# Editing a minibinder against a YlbF family regulator

We start with a minibinder of 75 residues, whose three helices sit against the helical surface of a YlbF family regulator from Bacillota. Every structure and every effect on binding here is a prediction, made by assessing computer-built interfaces rather than by measurement.

The target, possibly one domain of the full protein: MMESQMKDALDNFVKEMKETEVCKRYYYQLGKIKKNPELFKKVNEYRQKNYEIQNTCQESELFEKMDAFEREYEKFRDNPIVDDFLRAELALCRMIQEINIFITDEIGFE

The starting binder: SFEFFKGLPSDEVTFLAFFLAEIVDKELKESGKLSKAEILKEKKNIVKEAAKAAGEDPEELAFLYYTYNQVRKNN

Modelled complex:
């Protein structure tokens, strides 16, 4: 169980996170893409395949497979609904990563 | 335990689950007992279980975690 003081600090921190343009943009775009379930399903297939290539393929194969993947999905990403969502997702993940790096460095988790 | 995640807003679940996954990553890598793929599987399971405990969609949080982990690797 988290101490109540730490819980209060986390709640306040998340309130500030929600007020950032990055977080607002992500939830706006998530809501928008969810209104088109077939498109969202294809976005999720894209997210899964991108992940699998980058995290499971051998380094010698990575550039070839990423190049083929990018060509396969080039027109898919030309759809501004898709591109806007993926850009907003990336921005949110960058913000969360920067925060986690800062916290781990300050606490000394390395 | 994952009981801590019960009832948390989705944004708090996301942040805490990803932070916990970073801590577990460090511990598992230091143990030397698991492959890179096995460690990733454990981190994904943590994120999915946190979502389940909070009443959130575990597959959606797992998809977001995939993007987060990709950003982490490329940084």
């Amino acid at each position: 169980m988290m101490e109540s003081q730490m819980k209060d600090a986390l709640d306040n921190f998340v309130k500030e996170m929600k007020e950032t343009e990055v977080c607002k943009r992500y939830y706006y775009q998530l809501g928008k893409i969810k209104k088109n379930p077939e498109l969202f399903k294809k976005v999720n297939e894209y997210r899964q395949k991108n992940y699998e290539i980058q995290n499971t393929c051998q380094e010698s194969e990575l550039f070839e497979k990423m190049d083929a993947f990018e060509r396969e999905y080039e027109k898919f990403r030309d759809n501004p609904i898709v591109d806007d969502f993926l850009r907003a997702e990336l921005a949110l993940c960058r913000m969360i990563q920067e925060i986690n790096i800062f916290i781990t460095d300050e606490i000394g988790f390395e | 335990s994952f009981e801590f995640f019960k009832g948390l807003p989705s944004d708090e679940v996301t942040f805490l689950a990803f932070f916990l996954a970073e801590i577990v990553d460090k511990e598992l890598k230091e143990s030397g007992k698991l492959s890179k793929a096995e460690i990733l599987k454990e981190k994904k399971n943590i994120v999915k279980e946190a979502a389940k405990a909070a009443g959130e969609d575990p597959e959606e949080l797992a998809f977001l975690y995939y993007t987060y982990n990709q950003v982490r690797k490329n940084n």

The binder's first helix lays Phe15 and Phe19 on a largely hydrophobic patch around target Ile103. Its second helix touches target Tyr51 and Asn55 through Leu40. Its third sets Leu64, Thr67, Tyr68 and Val71 along the target helix from Glu89 to Asn100, while Phe63, Tyr66 and Gln70 face the target stretch from Asn44 to Gln54. Each variant is made from the best design so far, the incumbent, and compared with it.

## F19L and K44E

Our first variant, F19L with K44E, scores above the start and becomes the incumbent. Phe19 touches target Asn100, Ile103, Thr104 and Phe109, whereas the smaller leucine keeps only Asn100 and Ile103. Binder position 44 reverses its charge, with no steady target contact either way. The contacts do not explain the gain, and we cannot credit either edit alone.

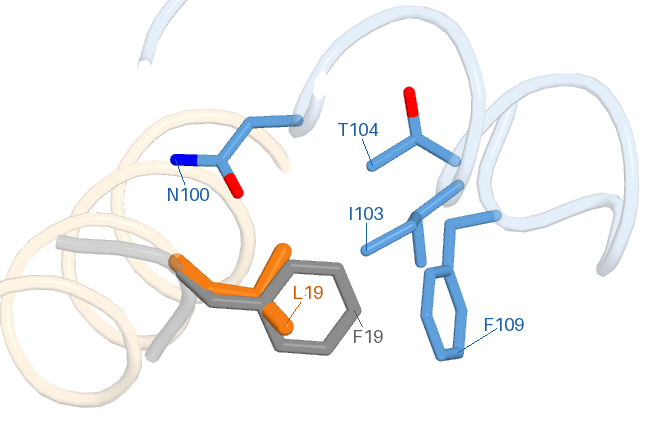
F19L beside target Asn100, Ile103, Thr104 and Phe109, with the old side chain gray, the new one orange and target residues blue. Only one of the repeated predictions is pictured each time, with dashes for its possible hydrogen bonds; the description keeps to bonds found in a majority of the models.

## L40G and Q70F

L40G with Q70F scores above the incumbent, and both edits carry forward. Gly40 gives up leucine's packing on target Asn55, but its backbone hydrogen-bonds to target Tyr51. Phe70 trades glutamine's hydrogen bond to target Asn50 for packing there, stays against target Gln54 and reaches target Leu90. Binder Lys36 also engages the target from Gln54 to Cys57, so removing bulk may let the second helix settle closer.

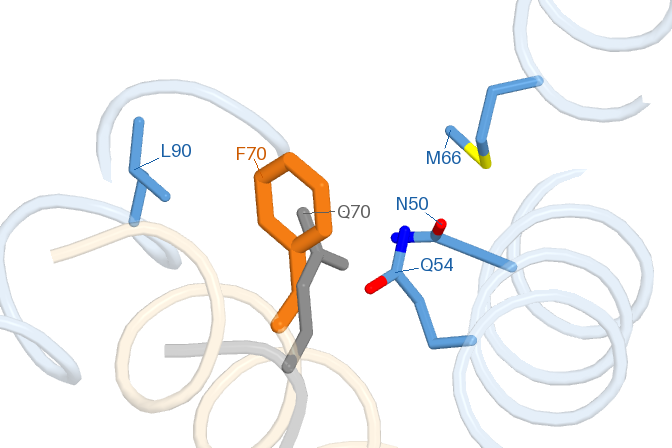
Q70F among target Asn50, Gln54, Met66 and Leu90.

## D11E and F15V

Next come D11E and F15V, which together score far above the incumbent and are both kept. Glu11 rests on target Val14 and Lys18 as aspartate does, though without the salt bridge. Val15 leaves phenylalanine's contacts with target Leu10, Phe13, Ile99 and Ile103, instead touching target Met17 and making a backbone hydrogen bond to target Asn100. A smaller side chain may seat the helix better, but the two edits are never tested apart.

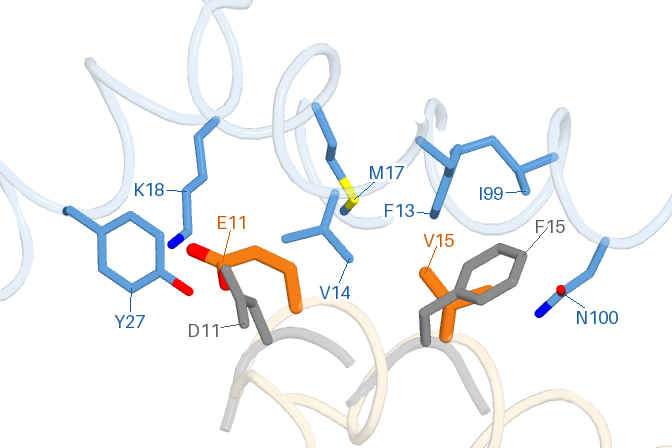
F15V and D11E with target Phe13, Val14, Met17, Lys18 and Asn100.

## Y68V and N69H

With Y68V and N69H, the variant scores far below the incumbent, which stays. Tyr68 normally lies on target Cys93, Ile96 and Gln97 and hydrogen-bonds to target Asn100, while Asn69 touches target Tyr51. The variant cannot be placed reliably, so we have no new contacts to read. Valine's lack of reach and of a hydroxyl is one plausible cause.

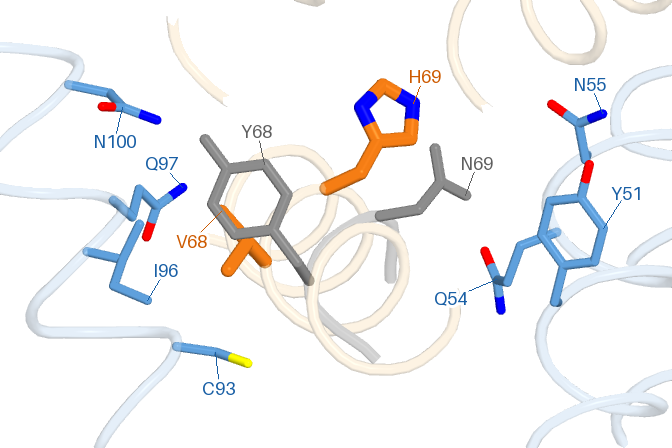
Y68V and N69H near target Tyr51, Cys93, Ile96, Gln97 and Asn100.

## E12L

E12L, made alone, scores above the incumbent and takes its place. Glu12 puts a charge against hydrophobic target Leu10 and Val14, close to the like charge of target Asp11. Leu12 packs against target Leu10 and Phe13. Here the credit belongs to one edit, which probably relieves repulsion while matching a greasy surface.

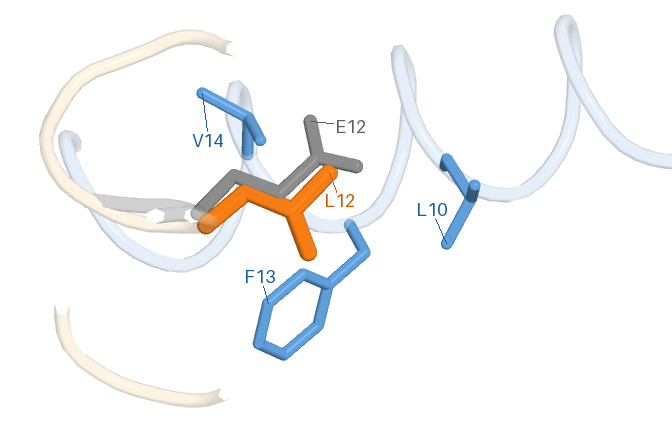
E12L against target Leu10, Phe13 and Val14.

## K36S and Y65F

K36S plus Y65F scores about level with the incumbent, so neither is kept. Lys36 hydrogen-bonds to the target backbone at Gln54 and Cys57 and forms a salt bridge with target Glu59; serine instead bonds to the backbone of target Asn55. Binder position 65 touches target Tyr51 with or without its hydroxyl, which therefore looks dispensable.

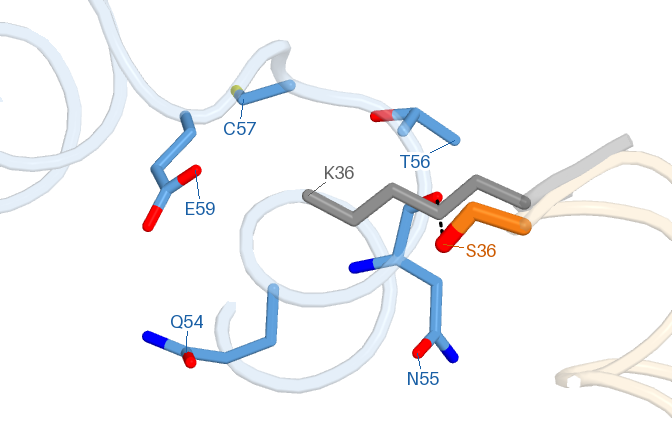
K36S beside target Gln54, Asn55, Thr56, Cys57 and Glu59.

## E44Y and E60D

The variant carrying E44Y and E60D scores far below the incumbent and is set aside. Binder position 44 only grazes target Tyr51 before and after, and Asp60 preserves glutamate's salt bridge to target Lys34. Binder Lys73 loses a hydrogen bond to target Asn55, but the contacts hardly account for so large a drop.

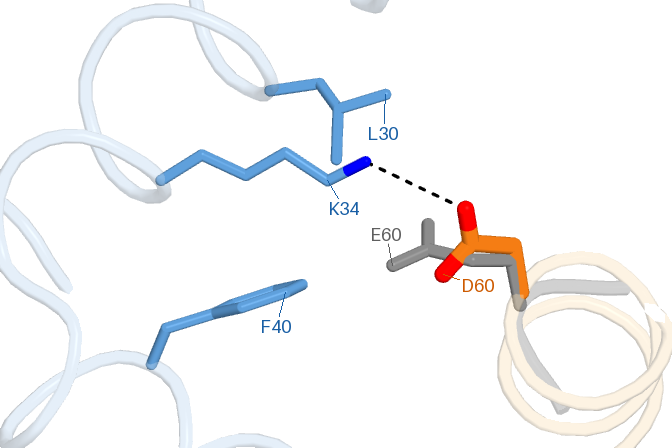
E60D near target Leu30, Lys34 and Phe40.

## A37H and Y66N

A37H and Y66N together score below the incumbent, and we leave them behind. Ala37 makes a backbone-to-backbone hydrogen bond with target Asn55, whereas histidine merely brushes that residue and target Thr56. Tyr66 spans target Arg47, Gln48 and Tyr51, but the shorter asparagine reaches only the last. Either loss could be responsible.

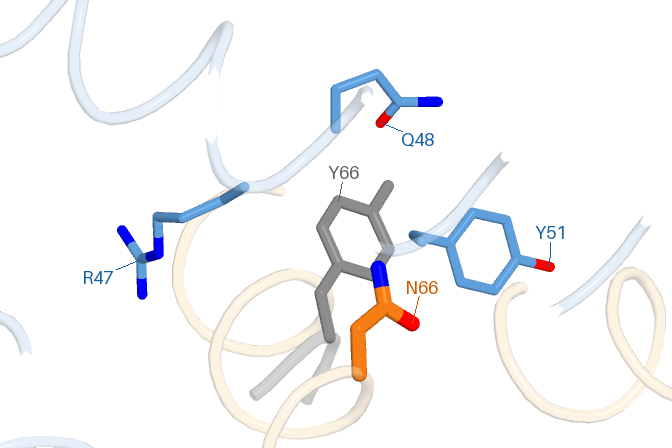
Y66N facing target Arg47, Gln48 and Tyr51.

## V71F

On its own, V71F scores about the same as the incumbent and is not adopted. Both side chains contact target Leu90, Cys93, Arg94 and Gln97. The ring fits but finds no new partner, and any benefit may be offset as binder Leu64 leaves target Cys93 and binder Tyr68 loses its hydrogen bond to target Asn100.

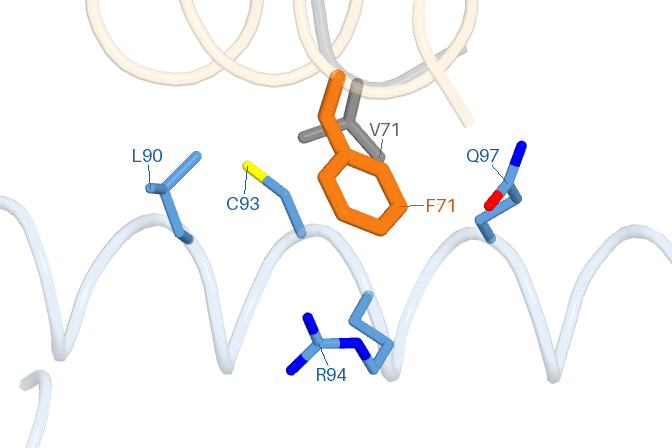
V71F among target Leu90, Cys93, Arg94 and Gln97.

## Y68I and K73F

Now take Y68I with K73F: it scores far below the incumbent and is dropped. Ile68 holds on to target Ile96 and Gln97, but loses target Cys93 and the hydrogen bond to target Asn100. Phe73 has no lasting contact, where lysine hydrogen-bonds to target Asn55 and the backbone of target Gln54. Hydrophobic bulk seems a poor substitute for at least one of these hydrogen-bonding side chains.

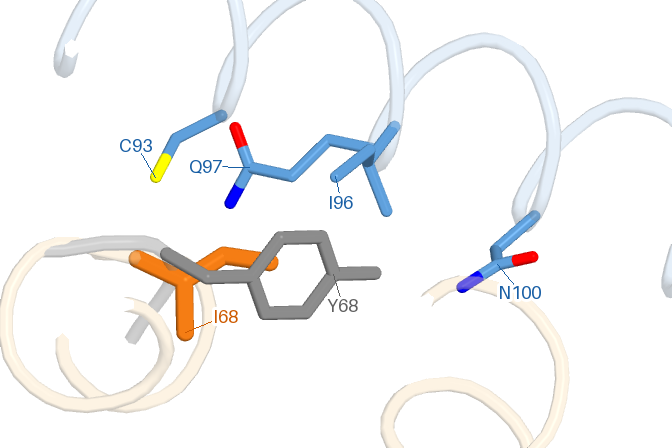
Y68I against target Cys93, Ile96, Gln97 and Asn100.

## K36E and K43M

K36E with K43M scores on a par with the incumbent, which remains. Glu36 gives up lysine's hydrogen bonds and salt bridge and just skims target Asn55. Binder position 43 stays at the fringe of target Tyr51 and Asn55. Since even a charge reversal is tolerated, Lys36 may contribute less than its contacts suggest.

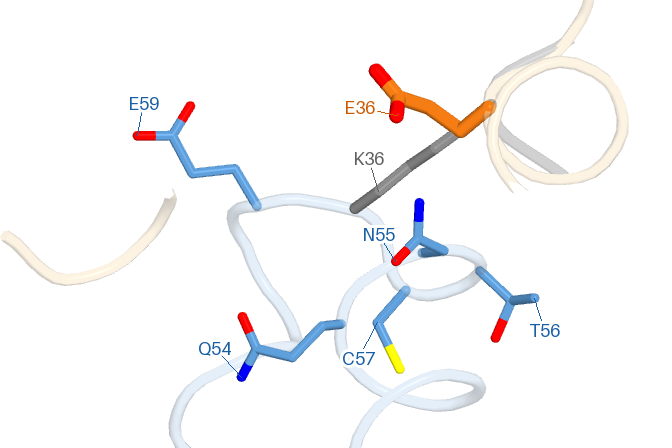
K36E near target Gln54, Asn55, Cys57 and Glu59.

## G40A and F70W

Combining G40A and F70W leaves the score essentially unchanged, and the incumbent stands. Ala40 keeps the backbone hydrogen bond to target Tyr51 and adds packing there and on target Asn55. Trp70 keeps target Asn50 and Gln54 and reaches target Leu90, which Phe70 no longer touches in the incumbent. These gains may be cancelled as binder Ala37 loses its bond to target Asn55 and binder Val71 leaves target Leu90.

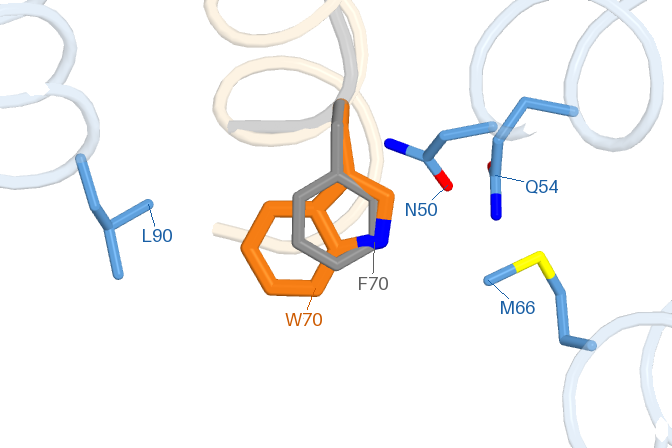
F70W with target Asn50, Gln54, Met66 and Leu90.

## K36Y

K36Y alone scores roughly even with the incumbent and is not carried forward. Tyrosine replaces lysine's polar network with glancing contact at target Asn55 and Cys57, while binder Lys43 picks up a hydrogen bond to target Asn55. Perhaps that compensates, or perhaps the network matters little.

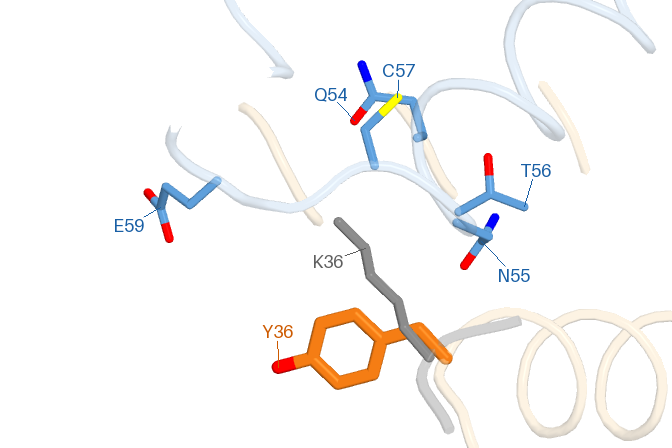
K36Y alongside target Gln54, Asn55, Cys57 and Glu59.

## F18R and N69F

F18R paired with N69F scores far below the incumbent and is discarded. In the incumbent, Phe18 lies on target Ile96 and Asn69 on target Tyr51; for the variant, no trustworthy arrangement emerges. Arginine may bring charge into a hydrophobic spot, or phenylalanine may crowd its neighbours, but we cannot tell which.

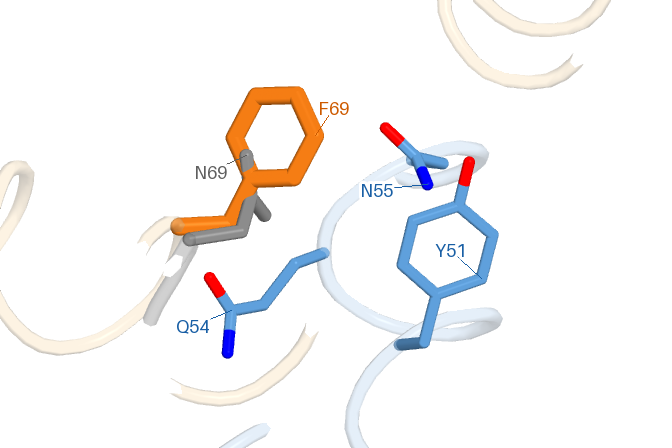
N69F near target Tyr51, Gln54 and Asn55.

## A37V and E44W

With A37V and E44W, the design scores far below the incumbent, so neither edit survives. Val37 touches target Thr56 but loses alanine's backbone hydrogen bond with target Asn55, and binder Tyr65 comes off target Tyr51. Trp44, like glutamate, scarcely meets target Tyr51. Branched valine may hinder a close approach, though an aromatic residue at binder position 44 has now twice accompanied a large drop.

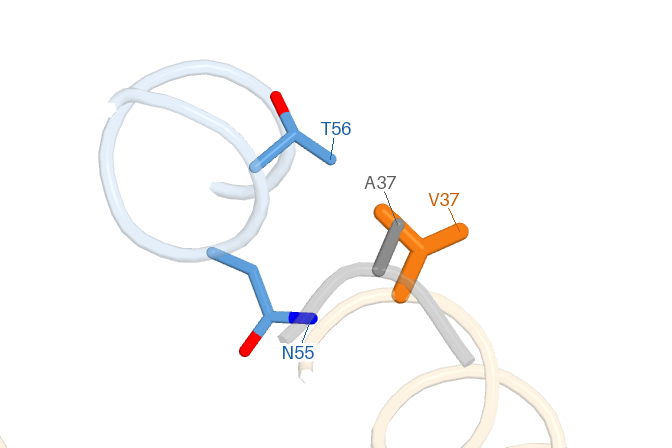
A37V beside target Asn55 and Thr56.

## G40A and K43L

G40A, this time with K43L, scores about level, leaving the incumbent in place. Alanine again adds packing on target Tyr51 and Asn55, and binder Ala37 again loses its backbone bond to the latter, suggesting an even trade. Leu43, like lysine, stays at the interface's edge.

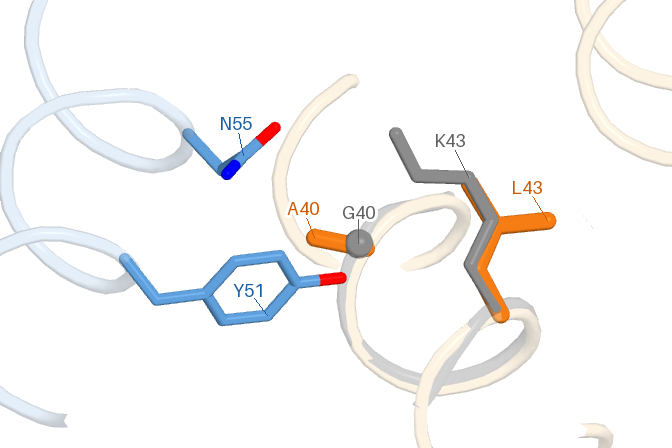
G40A and K43L with target Tyr51 and Asn55.

## L19M and G40S

L19M with G40S scores much like the incumbent and does not replace it. Leu19 now touches only target Asn100, and the longer methionine adds target Ile103 and Thr104. Ser40 adds packing and a further hydrogen bond to target Tyr51, while binder Lys36 loses contacts, including its salt bridge. The added contacts bring no net predicted gain.

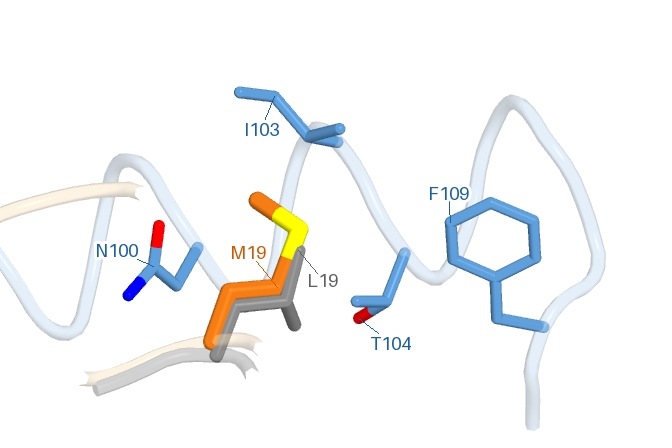
L19M against target Asn100, Ile103, Thr104 and Phe109.

## The best design and what the target wants

The best design overall is the incumbent established by E12L. It carries D11E, E12L, F15V, F19L, L40G, K44E and Q70F, scores far above the start, and has a confidently predicted interface.

Its sequence: SFEFFKGLPSELVTVLAFLLAEIVDKELKESGKLSKAEIGKEKENIVKEAAKAAGEDPEELAFLYYTYNFVRKNN

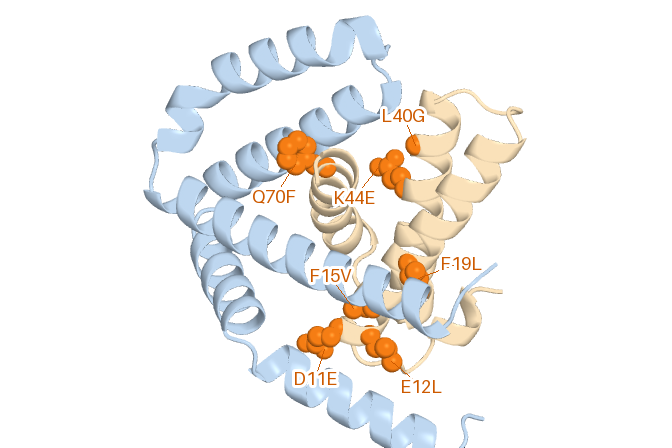
The whole final complex, with the target pale blue, the binder pale orange and side chains that differ from the start as orange spheres.

On the binder's first helix, the predictions favor modest hydrophobic side chains: Leu12 against target Leu10 and Phe13, Val15 against target Phe13 and Met17, and leucine or methionine at position 19. Glu11 flanks them, hydrogen-bonding to target Tyr27, and Phe18 covers target Ile96. Only the benefit of Leu12 is isolated, and it argues against an acid beside target Asp11.

On the second helix, they favor small residues that let the backbone approach target Tyr51 and Asn55: alanine at 37, and glycine, alanine or serine at 40. Binder positions 36 and 43 are permissive.

The third helix carries the broadest contact, including the unedited Phe63, Leu64 and Thr67. Here the predictions favor Tyr66 across target Arg47 to Tyr51, Tyr68 along target Cys93 to Asn100, an aromatic at 70, a hydrophobic residue at 71, and polar Asn69 and Lys73.

What they disfavor comes from paired edits, so individual blame is uncertain. Be most wary of an aliphatic residue at binder position 68, rings at 44 or 69, and bulk at 37, each seen in more than one losing variant, and treat Arg18, Asp60, Asn66 and Phe73 with caution too.